Client: A lone tyrosine sits among the charged and nonpolar side chains of a largely helical site on my target, a DUF4376 domain-containing protein from the Rhizobium/Agrobacterium group.

The target sequence is: MTIQSAQYTPDGNISAVIDEAQMIVPDDFGNRHRQMIADWELSGNVISPFAPPVATKAAVDVERDRRIVDGFTFEDVFYQTRAEDRENIAGAKSAATDAIALGALPGDFSWRKLLDPNGPETFAWIAADNSIHPMDAQTVVRFGYAALAHKEAHIFAARQIKNLSPIPADYATNASYWP

My starting minibinder is: SIEEELEELEEEIEEAGEEIIDLMIMLAENGKTPEEKEEVEKEIGEMIEEFEELIEKFFALEMEEEEEQ

Predicted starting complex, target first:
């Protein structure tokens, strides 16, 4: 086994990479991995002290992206927003806009058939909890806007954080910075 | 400058978002005919497409700014 790195955590454990696997090792010399780290130290290596993540513009962007993909609430239902989900939402919004121009009416859940005769009898979106939510074309347009507004709000929040001097160390955990 | 362009895009995005909200409020008002509702719904769709394009431009330009740090 090869120890590649080790760093103290804020709670006094050790975050280590051993044989390319990241693991949390208790700071307890009864633990086999802790003993391996001690031997590694005797070989001239140092367990790095705990260092909180550096508050850089790049780190704020990583947190922004994490929050964007975390999901959003639309009409009291929580929906997933992974990259594929956002592409599907954007595509559905564009199709719904076309269907409205072709005469799709509120309450018509079969609106996709105006564009594709093989479209579903009931167009629906699957929420993060796997519940099924029928949507007419008008609702799909509002849903697509809500997904865009979710992304926009996080981009602007992150930009505001990045323009502070210094960038706050608690940017990732302080909910007041984020929508 | 890139900073000035980002500020202009931010203002355009806010204006587009406000217009979308105003159109959605207009759609909910009583007394509209089906034809009037359809026209407002079409405008909403067009404004949302503009909103999306502006956000993509903003995001791309912000990434360029950070690469030029």
């Amino acid at each position: 086994m090869t120890i590649q790195s080790a760093q103290y955590t804020p709670d006094g454990n050790i975050s280590a990479v051993i044989d390319e696997a990241q693991m949390i090792v208790p700071d307890d010399f009864g633990n086999r991995h802790r003993q391996m780290i001690a031997d590694w130290e005797l070989s001239g290596n140092v367990i790095s002290p705990f260092a909180p993540p550096v508050a850089t513009k790049a780190a704020v962007d990583v947190e922004r992206d994490r929050r964007i993909v975390d999901g959003f609430t639309f009409e009291d239902v929580f929906y997933q927003t992974r990259a594929e989900d956002r592409e599907n939402i954007a595509g559905a919004k564009s199709a719904a806009t076309d269907a409205i121009a072709l005469g799709a009416l509120p309450g018509d859940f079969s609106w996709r058939k105006l564009l594709d005769p093989n479209g579903p009898e009931t167009f629906a979106w699957i929420a993060a909890d796997n519940s099924i939510h029928p949507m007419d074309a008008q609702t799909v347009v509002r849903f697509g806007y809500a997904a865009l507004a979710h992304k926009e709000a996080h981009i602007f929040a992150a930009r505001q954080i990045k323009n502070l001097s210094p960038i706050p160390a608690d940017y990732a955990t302080n909910a007041s910075y984020w929508p | 400058s890139i900073e000035e362009e980002l500020e202009e895009l931010e203002e355009e995005i806010e204006e587009a978002g406000e217009e979308i909200i105003d159109l959605m409020i207009m759609l909910a008002e009583n007394g509209k005919t089906p034809e009037e509702k359809e026209e407002v719904e079409k405008e909403i769709g067009e404004m949302i497409e503009e909103f999306e394009e502006l956000i993509e431009k903003f995001f791309a330009l912000e990434m360029e700014e950070e690469e030029e740090q």

Consultant: That tyrosine is the target's Y145. The structures and binding changes here are all computed, not measured. Each mutant is compared with the parent, the best design so far.

Client: What does E to D at binder position 10 do?

Consultant: It is predicted to destabilize the complex greatly. E10, in the first helix, lies against target F156. Aspartate keeps the charge but may be too short for that contact, though the mutant has no reliable pose to check.

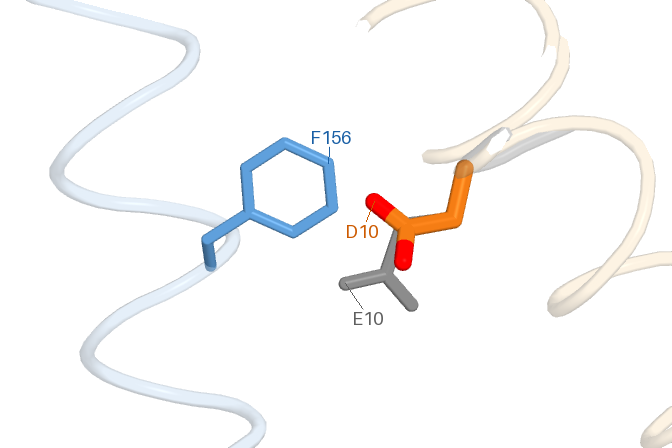
E to D at position 10 beside target F156, with the old side chain gray, the new one orange and target residues blue. Dashes in these pictures mark polar contacts in a single prediction; some don't hold up in repeat predictions, and the text doesn't count them.

Client: And E to T at 38 with I to F at 44?

Consultant: Predicted affinity is about the same. In the second helix, F44 rests on target V141 and R142, where isoleucine only grazed V141. Position 38 stays marginal, near target I100. The added contact brings no net gain.

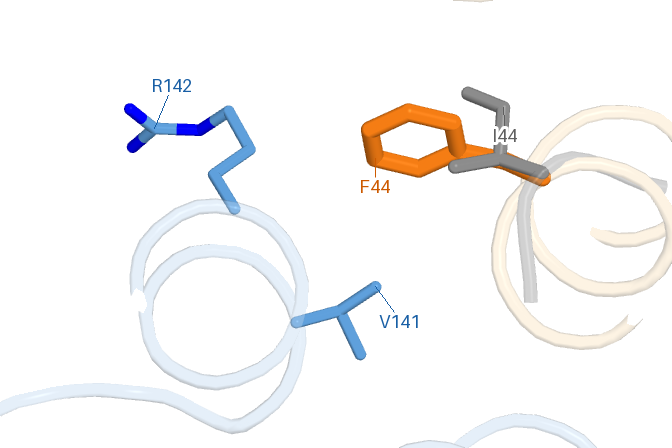
I to F at position 44, with target V141 and R142.

Client: What about F to E at 58?

Consultant: This is a far poorer predicted binder, with no dependable pose. F58, in the second helix, lies against target I155, F156 and R159. Glutamate might pair with the arginine, but probably cannot replace the ring's nonpolar surface.

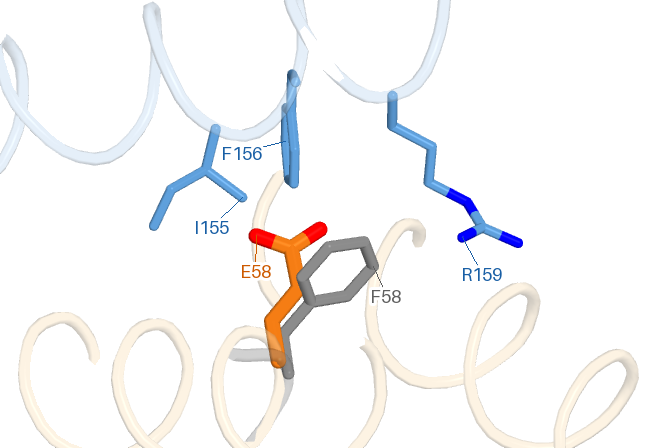
F to E at position 58, overlaid on the parent's pose, with target I155, F156 and R159.

Client: Suppose it's F to R at 58, plus E to D at 41?

Consultant: Affinity is expected to fall sharply, and the binder's placement becomes uncertain. Arginine would bring positive charge near target R159, while shortening E41 could break its hydrogen bond to target Q138. Either might contribute.

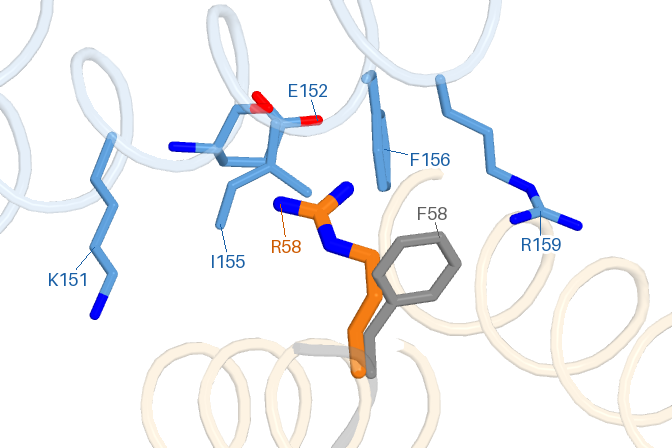
F to R at position 58, overlaid on the parent's pose, with target residues including I155, F156 and R159.

Client: How does E to L at 62 fare?

Consultant: It is predicted to bind much more weakly. E62 forms salt bridges with target R64, R159 and K162. No clear pose emerges, but leucine presumably leaves this positive cluster without a central partner.

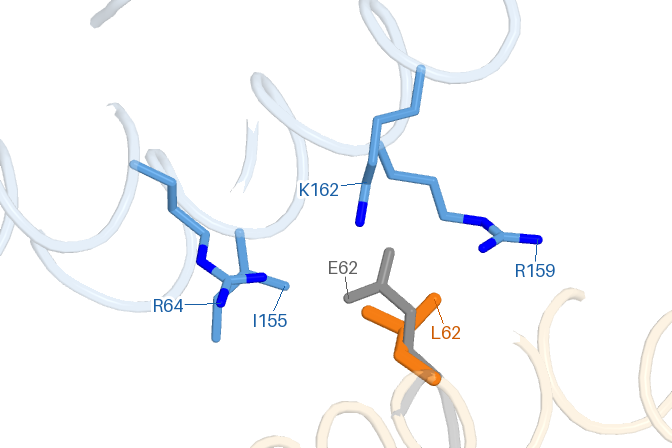
E to L at position 62, overlaid on the parent's pose, with target R64, I155, R159 and K162.

Client: Take F to M at 51 with E to Y at 65.

Consultant: Predicted affinity is lower. M51 keeps the ring's contacts with target Y145, L148 and E152. However, binder E65 and E62 both lose their salt bridges to target R159, although E10 gains one. That loss may matter, but the substitutions aren't separated.

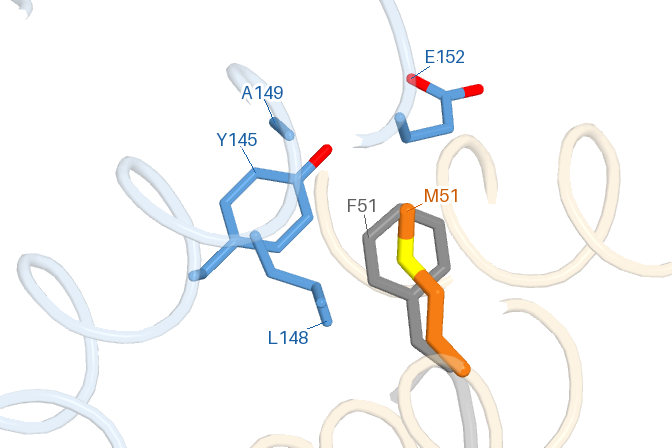
F to M at position 51, with target Y145, L148, A149 and E152.

Client: And E to L at 41 with E to M at 56?

Consultant: The pair is expected to reduce affinity. L41 touches target I100 and Q138 but cannot hydrogen-bond to Q138. M56 gives up the salt bridge to target K151 and finds no lasting replacement. Either polar loss could be responsible.

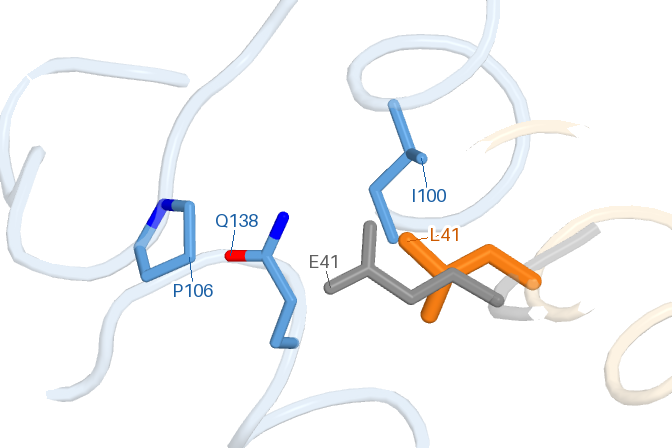
E to L at position 41, with target I100, P106 and Q138.

Client: What of I to T at 13 with F to L at 51?

Consultant: Predicted binding is essentially unchanged. T13 still meets target E152 and F156. L51 keeps target Y145 and L148 but loses E152, while binder I55 picks up L148. Smaller side chains seem tolerable here, at least together.

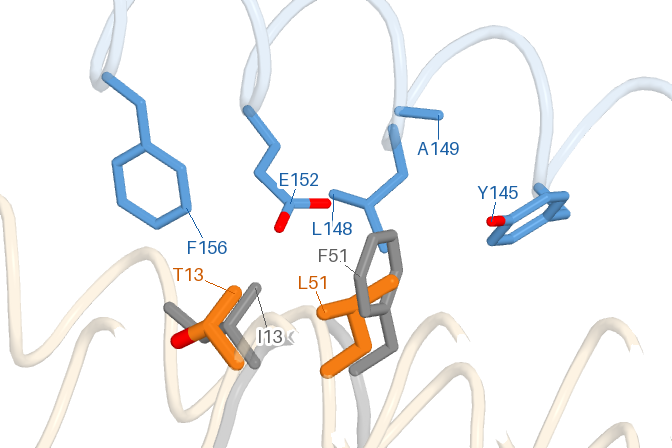
I to T at position 13 and F to L at position 51, with target Y145, L148, A149, E152 and F156.

Client: How about E to I at 8 with F to Y at 51?

Consultant: This mutant is a better predicted binder and becomes the parent. Y51 retains target Y145, L148 and E152 and adds A149, and its hydroxyl could suit the glutamate. Position 8 has no persistent target contact before or after, so tyrosine is the likelier cause, though it isn't tested alone.

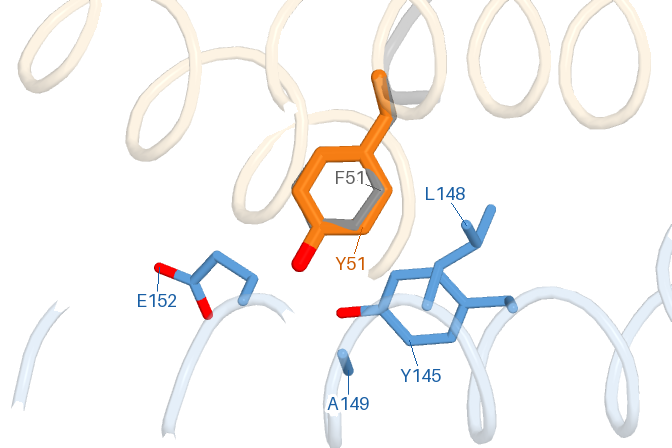
F to Y at position 51, with target Y145, L148, A149 and E152.

Client: Then I to V at 48?

Consultant: It is predicted to stabilize the complex and is carried forward. Valine keeps target K93 and Y145 and adds V141. Binder E49 gains a hydrogen bond to target S94 and I55 meets L148, while binder E41 leaves target I100. The smaller side chain may let the helix settle differently.

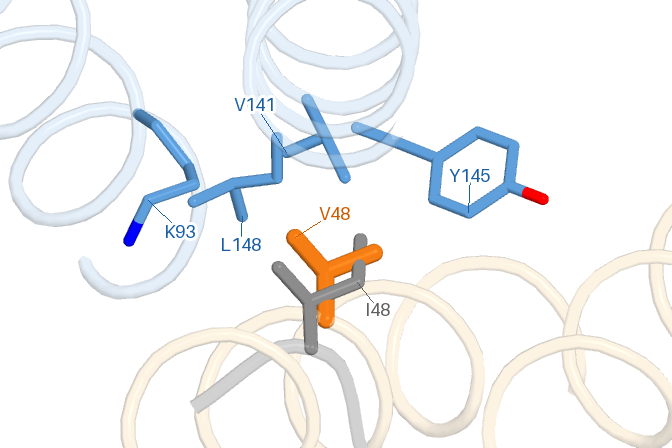
I to V at position 48, with target K93, V141, Y145 and L148.

Client: What about E to D at both 10 and 56?

Consultant: Predicted affinity is far lower, with no trustworthy pose. The glutamates reach target F156 and K151 respectively, and aspartates may fall short. The position 10 substitution is already very costly alone in the starting design, so position 56's share is unclear.

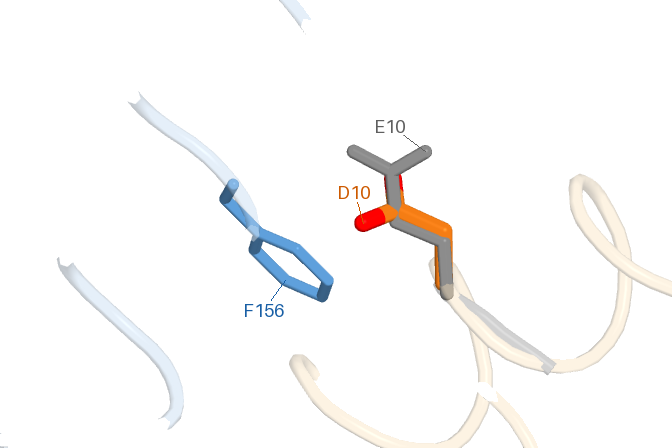
E to D at position 10, overlaid on the parent's pose, with target F156.

Client: And F to L at 58?

Consultant: It is expected to reduce affinity greatly. Leucine still touches target I155 and F156 but misses R159, and binder F59 loses target R64. Nonpolar character alone seems insufficient; the ring's size and flat face probably matter.

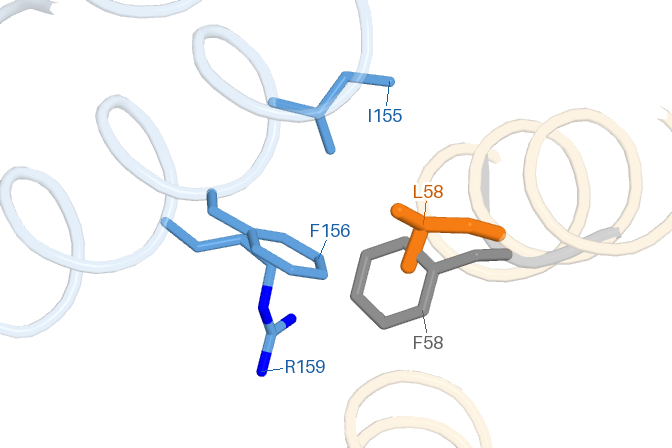
F to L at position 58, with target I155, F156 and R159.

Client: What does G to A at 45 do?

Consultant: It leaves predicted affinity about level. The methyl group contacts target T97 and V141, which glycine only brushes. Meanwhile binder E49 loses target S94, and E56 loses its bridge to K151, perhaps cancelling the gain.

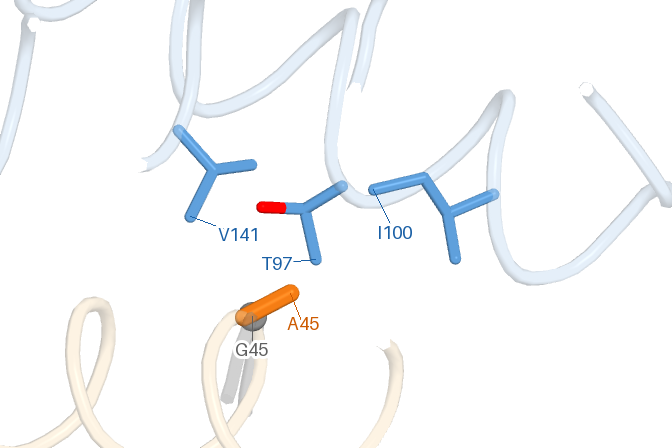
G to A at position 45, with target T97, I100 and V141.

Client: And F to K at 58 with E to L at 65?

Consultant: The pair is predicted to bind far more weakly, and its pose is unresolved. Both the ring against target I155, F156 and R159 and the salt bridge from position 65 to R159 are removed. Losing the ring could suffice, given the other mutants there.

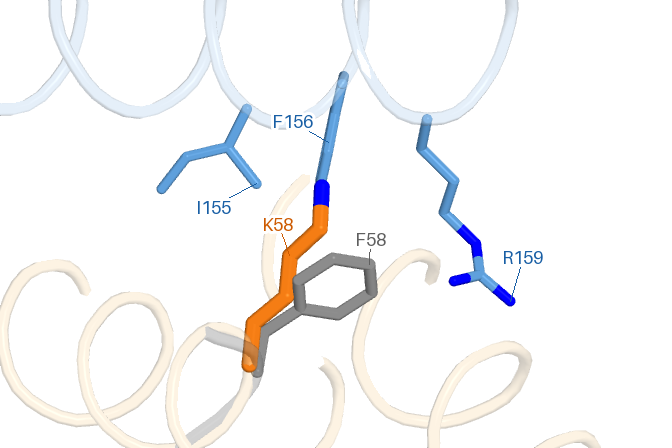
F to K at position 58, overlaid on the parent's pose, with target I155, F156 and R159.

Client: What about G to K at 17?

Consultant: It is expected to enhance affinity, and this becomes the parent. Glycine hardly reaches target Y145, whereas lysine extends from the first helix to form a salt bridge with target E152. That plausibly outweighs binder I21 losing Y145 and binder E14 nearing the like-charged E152. Lysine also generally suits helices better.

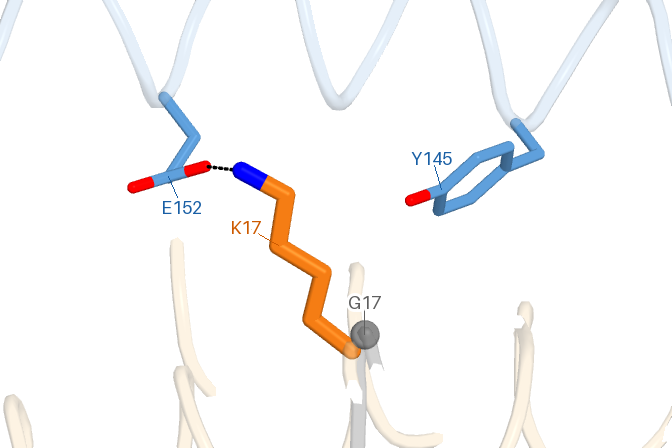
G to K at position 17, with target Y145 and E152.

Client: And E to N at 3?

Consultant: Predicted affinity barely moves, so the parent stays. Asparagine hydrogen-bonds to target R159, where glutamate has no stable contact. Why that brings no gain is unclear from the contacts.

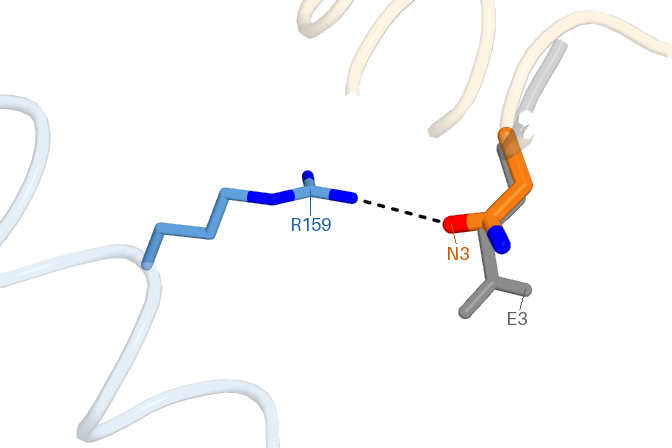
E to N at position 3, with target R159.

Client: Which design comes out best?

Consultant: The one combining E to I at 8, G to K at 17, I to V at 48 and F to Y at 51. It is predicted to bind far more tightly than the start.

Its sequence is: SIEEELEILEEEIEEAKEEIIDLMIMLAENGKTPEEKEEVEKEIGEMVEEYEELIEKFFALEMEEEEEQ

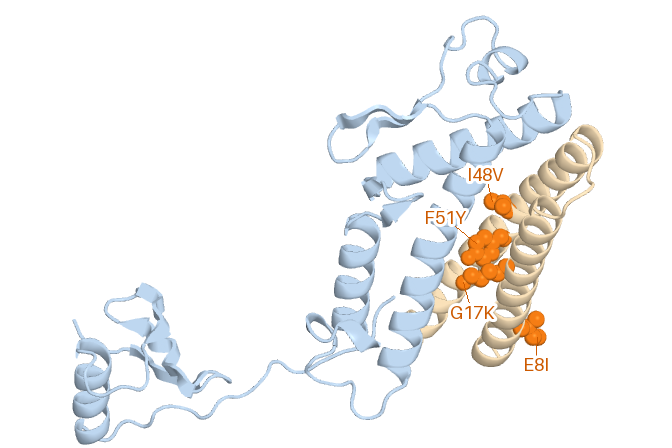
The final complex, with the target pale blue, the binder pale orange and side chains differing from the start as orange spheres.

Client: So what does this target want from a binder?

Consultant: The predictions favor phenylalanine at binder position 58 against target I155, F156 and R159, full-length glutamate at 10 beside F156, and glutamate at 62 facing R159 and K162. Around target Y145, they favor a compact valine at 48 and probably tyrosine at 51, which hydrogen-bonds to target E152 in the final model. Lysine at 17 complements that same glutamate.

They argue against leucine or charged residues at 58, shortening E10 and making 62 nonpolar. Keeping binder E41, E56 and E65 looks prudent, though that evidence comes only from paired substitutions. Extra contacts at 3, 44 or 45 bring no clear predicted benefit.